The surface this nanobody covers is a patchwork of helices and loops, with aromatic side chains, exposed backbone and a few charges. It belongs to an AB hydrolase-1 domain-containing protein from Alphaproteobacteria. Nothing here is measured in an experiment: every structure and every effect on binding is a computational prediction.

The target sequence: MKKSFNFILVHGWAFDSSFWSGLKILLEKKTFCSEVTCIDLGFFLSESKKKKSLKILKDQIFVVHSLGLQWFLNKKINCELLINFFGSPNFIKFQNNQKMKKRILNKMISRFRVNPDLVLKDFYSKCGVKYSNKKINKNILLNYLIDLRDKDQEKEFMMQNFKKVSFFNKKDEIFSSSKYMLEKLRDKNHQIFFLDENEHSLPFSNPLKTLELIEKSLKL

The starting nanobody: QVQLVESGGGLVQPGGSLRLSCAASGFDFEYAHMNWYRQVPGQGLEWVTSIGSNGRINYADSVKGRFTVSRDNPKSTVSLQMNSLKPEDTGVYYCMAIYLSPRGGAHWGQGTQVTVSS

Co-folded model of the target and the binder:
Amino acid sequence: MKKSFNFILVHGWAFDSSFWSGLKILLEKKTFCSEVTCIDLGFFLSESKKKKSLKILKDQIFVVHSLGLQWFLNKKINCELLINFFGSPNFIKFQNNQKMKKRILNKMISRFRVNPDLVLKDFYSKCGVKYSNKKINKNILLNYLIDLRDKDQEKEFMMQNFKKVSFFNKKDEIFSSSKYMLEKLRDKNHQIFFLDENEHSLPFSNPLKTLELIEKSLKL
Amino acid sequence: QVQLVESGGGLVQPGGSLRLSCAASGFDFEYAHMNWYRQVPGQGLEWVTSIGSNGRINYADSVKGRFTVSRDNPKSTVSLQMNSLKPEDTGVYYCMAIYLSPRGGAHWGQGTQVTVSS
């Protein structure tokens, strides 16, 4: 039998586990996939209090989106492969025009304290999606946004000795990856690819393409 | 409860046109990212086009300039106008919906056959 893996999928800021619904269905049909677990970072208040603890399993592959990378690095988990969609270990440092991006994020944080719904509407527009009105967990959303501004996890990312594959969009409206990022984060254990895409939410919006990228990552 | 029903398939000569329709029910259509996929004989599933809840449209390179996707939120329908059809476009065309919600889902229709043959 070919080796099969447990897949752990981690969404980004202002999403939930439904971000992965399309990919999960496709991935579960693959012989290299034994189980798919979608992590929920708790950005929305739910009537259902169905919380799942992360099981430490053998042969795990993590697929992270955007802020989900920061969550993964905080957990200090070893895995078979990390597949990173559009996430950065330092959101500000690895963007073009760092000072401007920091000012924009500071303004976003200030606006979020006053009117989170308008900030979320703008964010979803830049991601190319709509999300139905739900009761948000304002404090969790704000704290992760502040962490996005302030955390530097470059060392944690580079110290990992397992394989990493990162994908970035050339036209991502949320994260404008810099050439400096490529130079700094390349490593014998880390391959970086740039997609000719324009959606920050690619794993949600095109699950078949995302599966193809996962399959590519498994072969590397 | 969730239903996606494709229609408009059939037999057409090379160079011809067809218009596919997908009628959706059982979910909040305006929040869905709608897709067309096709299963081509002897090949796997292929993504054709998508139209997001925000109106953003993307096409596979193989259909750009020939296919046009549109949606009608009041009628909960998505349509695919297929022009300049080629034998390579032959397959079963599936409508697929994905949406963000606490009970978020991904749903597929049963498909409609498109055959391009002289």
């Amino acid at each position: 039998m070919k080796k099969s893996f447990n897949f752990i999928l981690v969404h980004g800021w202002a999403f939930d586990s439904s971000f992965w619904s399309g990919l999960k269905i496709l991935l579960e049909k693959k012989t290299f996939c034994s189980e798919v677990t979608c992590i929920d970072l708790g950005f929305f208040l739910s009537e259902s209090k169905k919380k799942k603890s992360l099981k430490i399993l053998k042969d795990q592959i993590f697929v992270v989106h955007s802020l989900g990378l920061q969550w993964f690095l905080n957990k200090k988990i070893n895995c078979e492969l990390l597949i990173n969609f559009f996430g950065s270990p330092n959101f500000i440092k690895f963007q073009n025009n760092q000072k401007m991006k920091k000012r924009i994020l500071n303004k976003m944080i200030s606006r979020f304290r006053v009117n989170p719904d308008l900030v979320l509407k703008d964010f979803y527009s830049k991601c190319g999606v709509k999300y139905s009105n739900k009761k948000i967990n304002k404090n969790i959303l704000l704290n992760y946004l502040i962490d996005l501004r302030d955390k530097d996890q470059e060392k944690e990312f580079m110290m990992q000795n397992f394989k990493k594959v990162s994908f970035f969009n050339k036209k991502d409206e949320i994260f404008s990856s810099s050439k400096y990022m490529l130079e700094k984060l390349r490593d014998k254990n880390h391959q970086i690819f740039f997609l000719d895409e324009n959606e920050h939410s690619l794993p949600f919006s095109n699950p078949l393409k995302t599966l193809e990228l996962i399959e590519k990552s498994l072969k590397l | 409860q969730v239903q996606l029903v494709e229609s408009g398939g059939g037999l057409v000569q090379p160079g011809g046109s067809l218009r596919l329709s997908c009628a959706a029910s059982g979910f909040d259509f305006e929040y869905a990212h709608m897709n067309w996929y096709r299963q081509v004989p002897g090949q796997g599933l292929e993504w054709v086009t998508s139209i997001g809840s925000n109106g953003r449209i993307n096409y596979a390179d193989s259909v750009k300039g020939r296919f046009t996707v549109s949606r009608d939120n009041p009628k909960s329908t998505v349509s695919l106008q297929m022009n300049s059809l080629k034998p390579e476009d032959t397959g079963v065309y599936y409508c697929m919906a994905i949406y963000l919600s606490p009970r978020g889902g991904a749903h597929w229709g049963q498909g409609t056959q498109v055959t391009v043959s002289s």

Residues are numbered sequentially along each chain, without an antibody numbering scheme. The binder's CDR3 loop lies across target Phe15, Phe19, Tyr131 and Phe204. CDR1 and CDR2 meet the target loop from Gly128 to Ser132, and framework residues rest on target Asn206 and Leu208. Each variant is made from the running best, initially the starting design, and compared with it.

Binder Tyr99, in CDR3, only grazes target Ser18 and Phe204. Would Y99I leave the modelled binder holding the target any differently?

Result: Yes, it is predicted to bind much more weakly, and no reliable pose emerges. So little direct contact cannot explain the loss; the tyrosine may instead support the loop's shape.

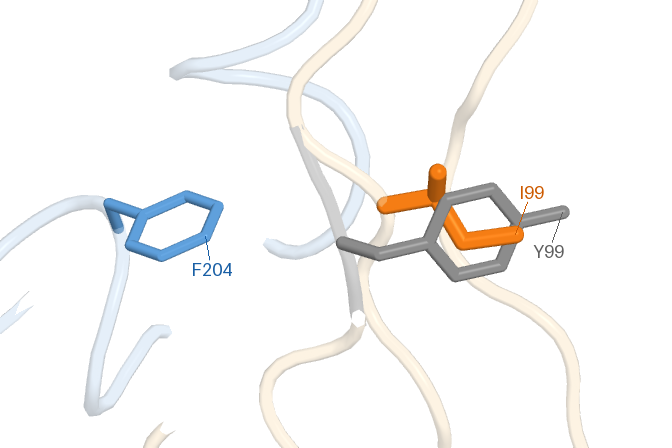
Y99I beside target Phe204, with the old side chain gray, the new one orange and target residues blue. Each close-up shows one of several predicted models, with close polar atoms joined by dashes; only those that persist from model to model count as bonds in the text.

Next to that lightly touching Tyr99, binder Ile98 rests against target Phe204, Ser205 and Pro207. With I98F and Y99H together, is the binder predicted to become less sticky?

Result: Yes, far less sticky in the model. Phe98 keeps Phe204 and Pro207 but trades Ser205 for target Ser21 and Gly22. His99 makes only glancing contacts, and binder Ala106 leaves Ser21. The larger ring may crowd the loop, though either replacement could be responsible.

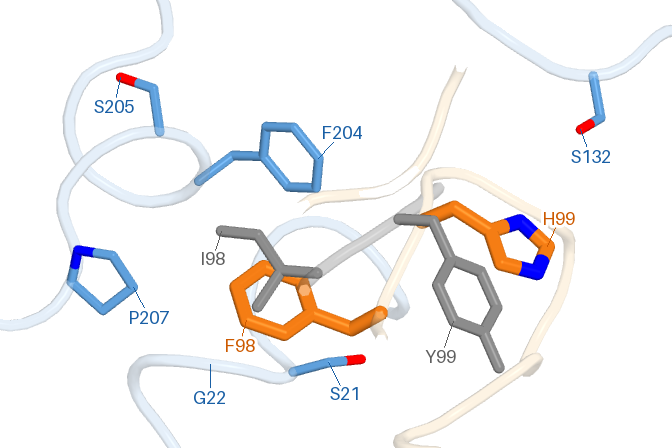
I98F and Y99H with target Ser21, Gly22, Ser132, Phe204, Ser205 and Pro207.

Binder Leu100, also in CDR3, nestles among target Phe15, Phe19, Val129, Tyr131 and Phe204. What would you expect L100I to do to the strength of binding, if anything?

Result: Probably weaken it greatly, with no dependable pose predicted. Isoleucine is just as greasy as leucine but branches closer to the backbone, which suggests that this hydrophobic pocket is particular about shape.

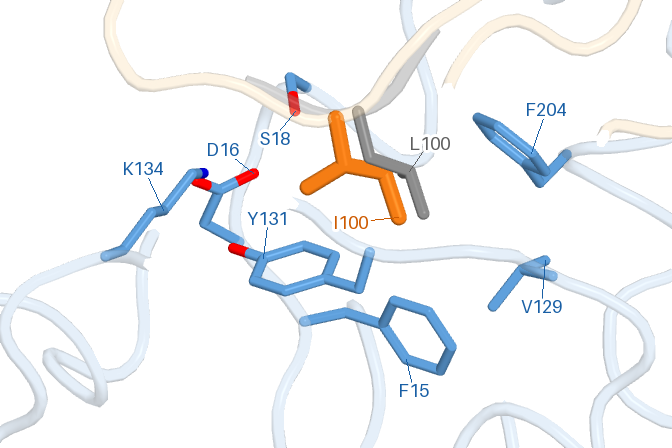
L100I amid target Phe15, Val129, Tyr131 and Phe204.

Further along CDR3, binder Ser101 hydrogen-bonds through its backbone to target Ser18, and Gly105 brushes target Ser21. Does S101T with G105K improve predicted recognition of the target?

Result: No, computed recognition worsens sharply, and the binder cannot be placed with confidence. Both replacements add bulk and could restrict how the loop bends, but this pair does not separate their effects.

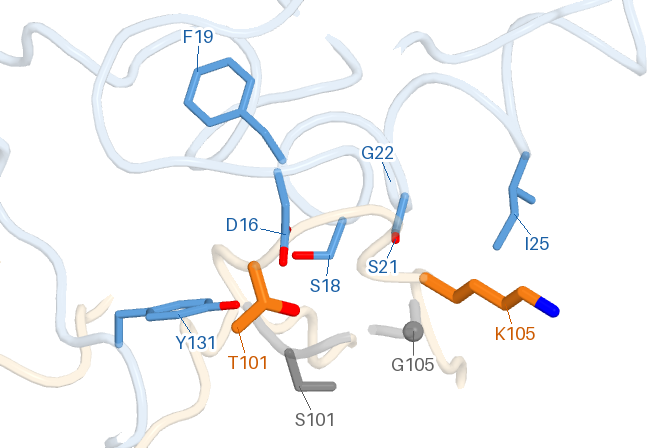
S101T and G105K laid onto the earlier design's pose, near target Ser18, Phe19, Ser21 and Gly22.

Binder Tyr99 skims target Ser18 and Phe204, while Leu100 fills the aromatic pocket. Weaker or stronger in the model: the binder with Y99I and L100F?

Result: Much weaker, as predicted. Phe100 meets target Phe15, Tyr124, Tyr131 and Phe204 but misses Phe19 and Val129, and Ile99 just grazes Phe204. Binder Asn54 and Arg56 gain hydrogen bonds to the target backbone and Met96 gains Pro207, while Ala106 loses Ser21. Since Y99I is costly alone, the phenylalanine cannot be singled out.

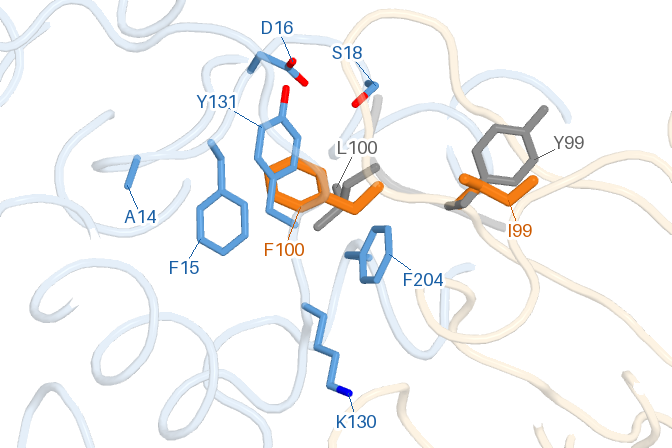
Y99I and L100F with target Phe15, Ser18, Tyr131 and Phe204.

In CDR2, binder Arg56 forms a salt bridge with target Glu173, hydrogen-bonds to the Asn198 backbone and leans on Glu199. In CDR3, Pro102 lies against target Lys134. Would R56E with P102M change the predicted binding?

Result: Yes, it is expected to be far weaker, and no convincing pose is found. Glutamate would bring a negative charge to an acidic patch, a plausible cause, though losing proline's rigidity may also matter.

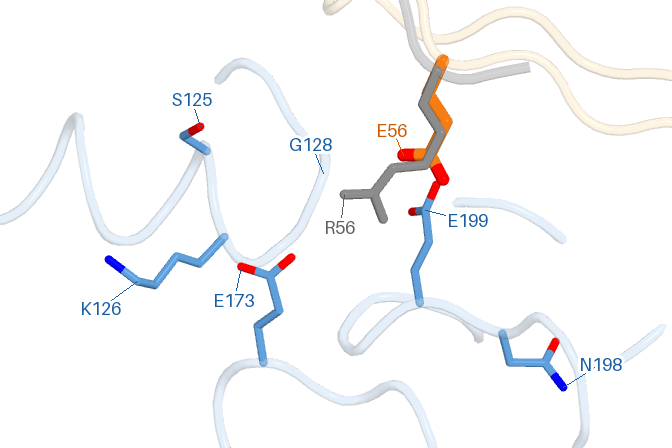
R56E with target Lys126, Gly128, Glu173, Asn198 and Glu199.

Binder Asn54, in CDR2, sits against target Gly128 and hydrogen-bonds to its backbone. With N54S, is the binder predicted to become less sticky?

Result: No, it is about equally sticky in the model, and the running best stays. Serine keeps both the contact and the hydrogen bond, so a small hydroxyl seems able to stand in for the amide.

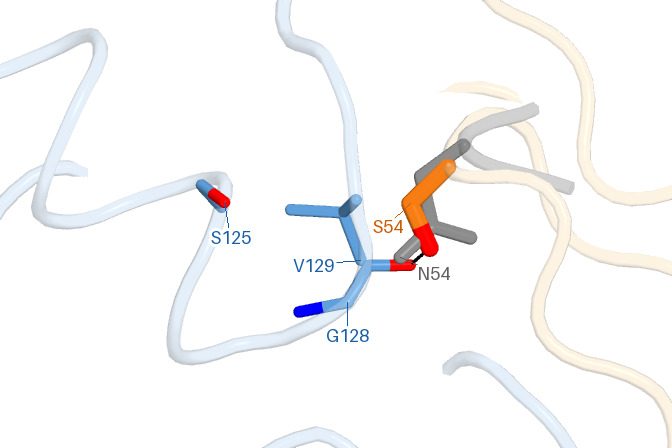
N54S beside target Ser125, Gly128 and Val129.

Binder Asp28, in CDR1, has no lasting contact with the target, whereas Asn54 bonds to the Gly128 backbone. What would you expect D28T with N54T to do to binding?

Result: Probably strengthen it, and both replacements are carried forward in a new running best. Thr54 keeps the hydrogen bond and also touches target Val129, while binder Arg56 settles against Gly128. Threonine's methyl group may supply packing that serine lacks. Thr28 still makes no steady contact, but its contribution is not isolated.

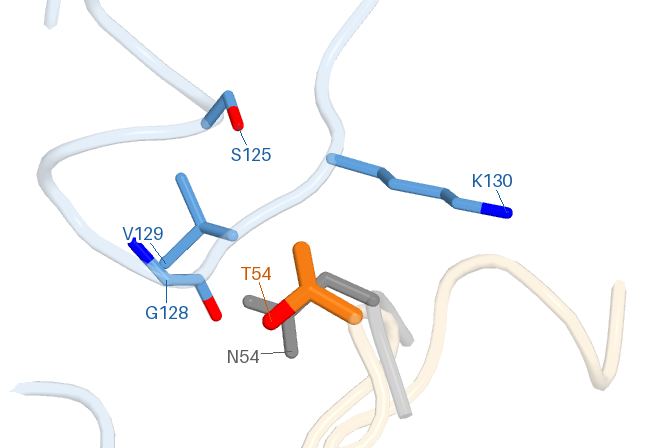
N54T beside target Ser125, Gly128, Val129 and Lys130.

In the updated binder, Leu100 still sits among target Phe15, Phe19, Val129, Tyr131 and Phe204. Does L100D improve predicted recognition?

Result: No, modelled recognition is far worse, with no trustworthy pose. Aspartate resembles leucine in outline, but burying its charge among hydrophobic side chains is likely to be expensive.

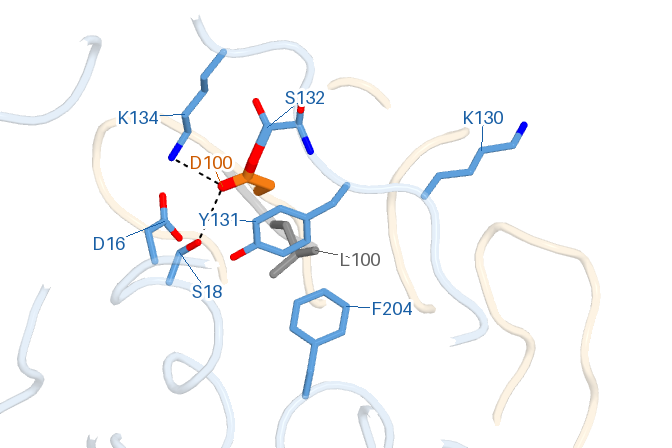
L100D with target Asp16, Ser18, Tyr131 and Phe204.

Binder Tyr99 now makes only a faint contact with target Phe204. Weaker or stronger in the model: the binder with Y99H alone?

Result: Predicted to be much weaker. His99 brushes target Ser18 and Phe204, so the contacts offer little explanation. Neither this smaller ring nor isoleucine substitutes for tyrosine, which fits a role in holding CDR3 in shape.

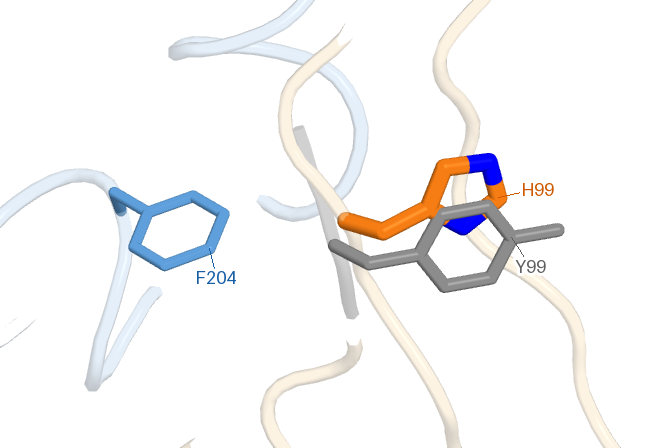
Y99H beside target Phe204.

At the base of CDR3, binder Met96 lightly touches target Gly22 and Pro207. Would M96I make any difference to predicted binding?

Result: No, essentially none is predicted, and the replacement is not kept. Ile96 has no steady target contact, and binder Arg56 slips off Gly128. These contacts appear to contribute little.

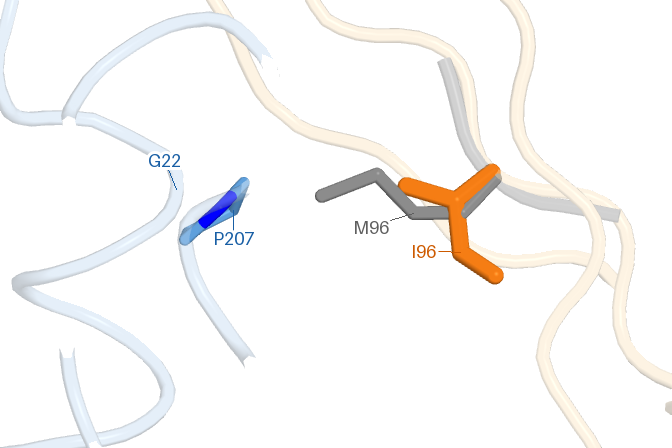
M96I near target Gly22 and Pro207.

Binder Ser53, in CDR2, rests on target Lys130 and hydrogen-bonds to its backbone. Arg56 now bonds to the backbone at target Ser125, Lys126 and Asn198, touches Gly128 and Glu199, and pairs with Glu173. With S53Y and R56V, is the binder predicted to become less sticky?

Result: Yes, much less sticky in the model. Tyr53 spreads over target Gly128 to Lys130 and bonds to the Val129 backbone, but Val56 makes no lasting contact. Binder Tyr31, Trp47 and Thr54 also lose their packing on target Tyr131, Asn206 and Gly128, respectively. Losing arginine's polar network is a likely cost, and the tyrosine may displace its neighbours too.

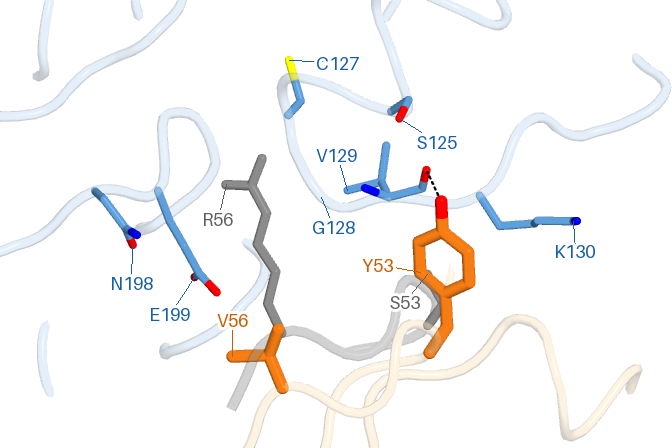
S53Y and R56V with target Ser125, Gly128, Val129, Lys130, Asn198 and Glu199.

Binder Asn58, in CDR2, now only skims target Glu197, Asn198 and Glu199, while Leu100 occupies the hydrophobic pocket. What would you expect N58Q with L100W to do to binding?

Result: Probably weaken it severely, with no reliable pose computed. Tryptophan may be too large for a pocket that leucine fits, although the glutamine is not tested separately.

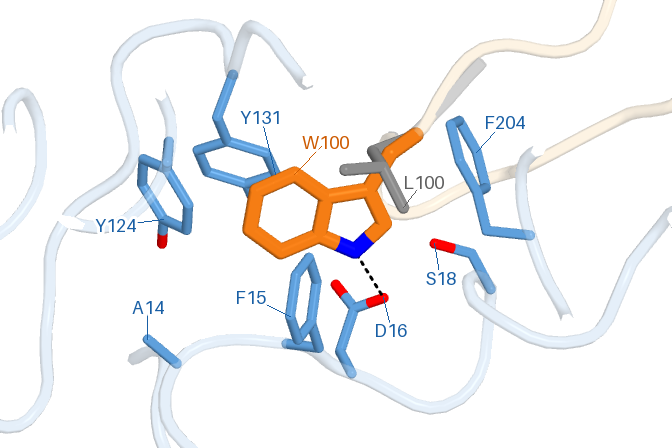
L100W with target Phe15, Tyr124, Tyr131 and Phe204.

Binder Ser53 bonds to the backbone of target Lys130, and Tyr99 grazes Phe204. Does S53W with Y99W improve predicted recognition?

Result: No, computed recognition falls steeply, and the complex has no well-defined arrangement. A large ring could crowd the target loop at position 53 or disturb CDR3 at position 99, and either might suffice.

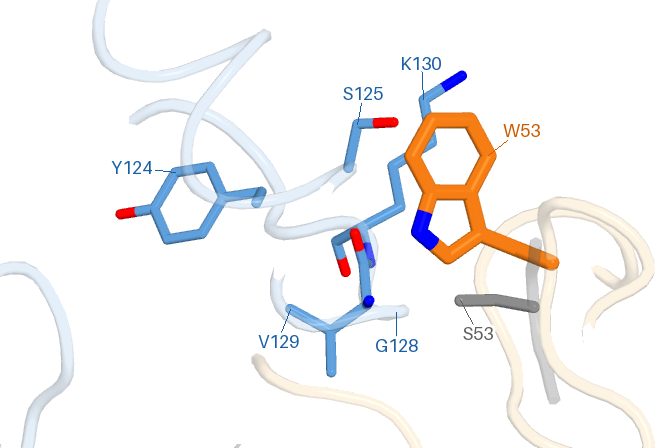
S53W beside target Tyr124, Gly128, Val129 and Lys130.

Binder Gly105, in CDR3, has just a light contact with target Ser21. Weaker or stronger in the model: the binder with G105E?

Result: Far weaker, according to the prediction. Glu105 still only brushes Ser21. Binder Met96 gains packing on target Pro207, but Ala106 loses Ser21, suggesting that the loop shifts when glycine acquires a side chain.

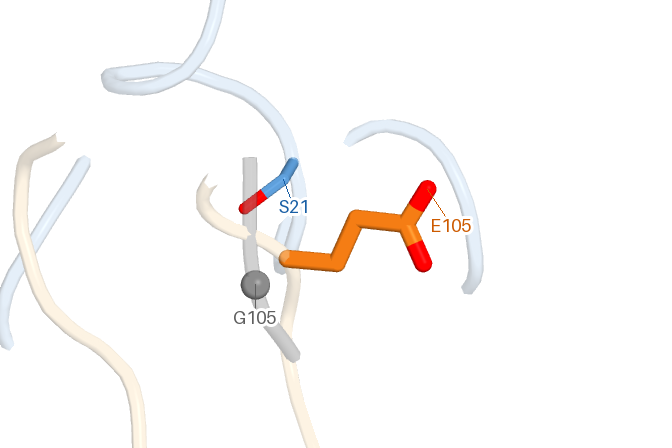
G105E beside target Ser21.

The same Gly105, at the edge of target Ser21, can be given the opposite charge. Would G105K change the predicted binding?

Result: Yes, it is expected to be much weaker. Lys105 scarcely meets Ser21, and Ala106 again loses it, even though binder Gly104 gains a backbone hydrogen bond to Ser21 and Met96 gains Pro207. With both charges faring poorly, glycine's small size or backbone freedom is the likelier requirement.

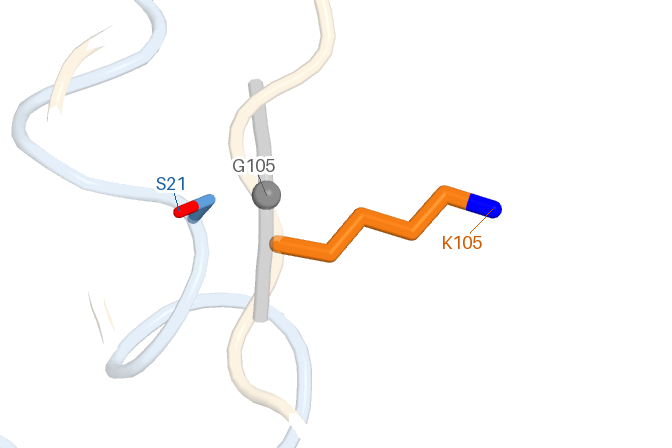
G105K beside target Ser21.

Binder Asn58 skims target Glu197 to Glu199, and Gly105 skims Ser21. With N58T and G105N, is the binder predicted to become less sticky?

Result: Yes, far less sticky in the model. Thr58 has no steady contact, and Asn105 only grazes Ser21. Once more Met96 gains Pro207 as Ala106 loses Ser21. That recurring pattern points toward the lost glycine, without clearing N58T.

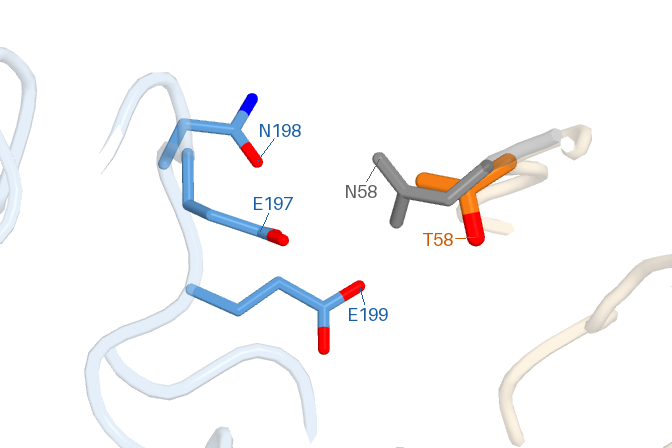
N58T near target Glu197, Asn198 and Glu199.

Binder Ile98, in CDR3, lies against target Phe204, Ser205 and Pro207. What would you expect I98V to do to the strength of binding, if anything?

Result: Probably strengthen it, and this variant becomes the running best. Val98 keeps Phe204 and Pro207 while giving up Ser205. New hydrogen bonds join binder His33 to the target Gly128 backbone, Asn35 to the Ser205 backbone, and Tyr37 to Asn206. Trimming the side chain may let these neighbours settle closer to the target.

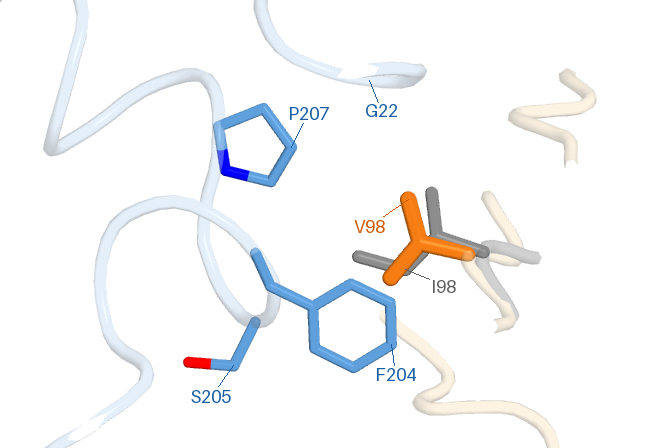
I98V with target Gly22, Phe204, Ser205 and Pro207.

The best design overall carries D28T, N54T and I98V. It is predicted to bind far better than the start, with a confidently modelled interface.

Its sequence: QVQLVESGGGLVQPGGSLRLSCAASGFTFEYAHMNWYRQVPGQGLEWVTSIGSTGRINYADSVKGRFTVSRDNPKSTVSLQMNSLKPEDTGVYYCMAVYLSPRGGAHWGQGTQVTVSS

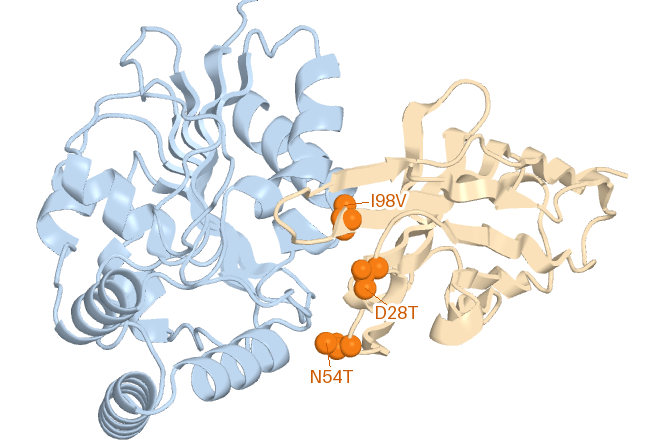
The whole final complex, with the target pale blue, the binder pale orange and side chains that differ from the start shown as orange spheres.

So what does this target want? The predictions favor closely fitted hydrophobic side chains in the binder's CDR3: leucine at 100, among target Phe15, Val129, Tyr131 and Phe204, and a compact valine at 98, against Phe204 and Pro207. They also favor keeping binder Tyr99 and Gly105, which hardly touch the target but probably shape the loop.

In CDR2, the predictions favor small polar residues that bond to the target's exposed backbone, with serine at 53 and threonine at 54, although the threonine's gain comes paired with D28T. Arg56 suits the acidic patch at target Glu173. Around these, binder Tyr31 covers target Lys130 to Ser132, His33 and Asn35 bond to the target backbone, and framework Tyr37, Leu45 and Trp47 meet Asn206 and Leu208.

The clearest things to avoid, by these predictions, are a charge or altered branching at binder position 100, isoleucine or histidine at 99, and a side chain at 105. Large rings at 53, 98 or 100 and the removal of Arg56 also look unfavorable, though they are seen only alongside other replacements.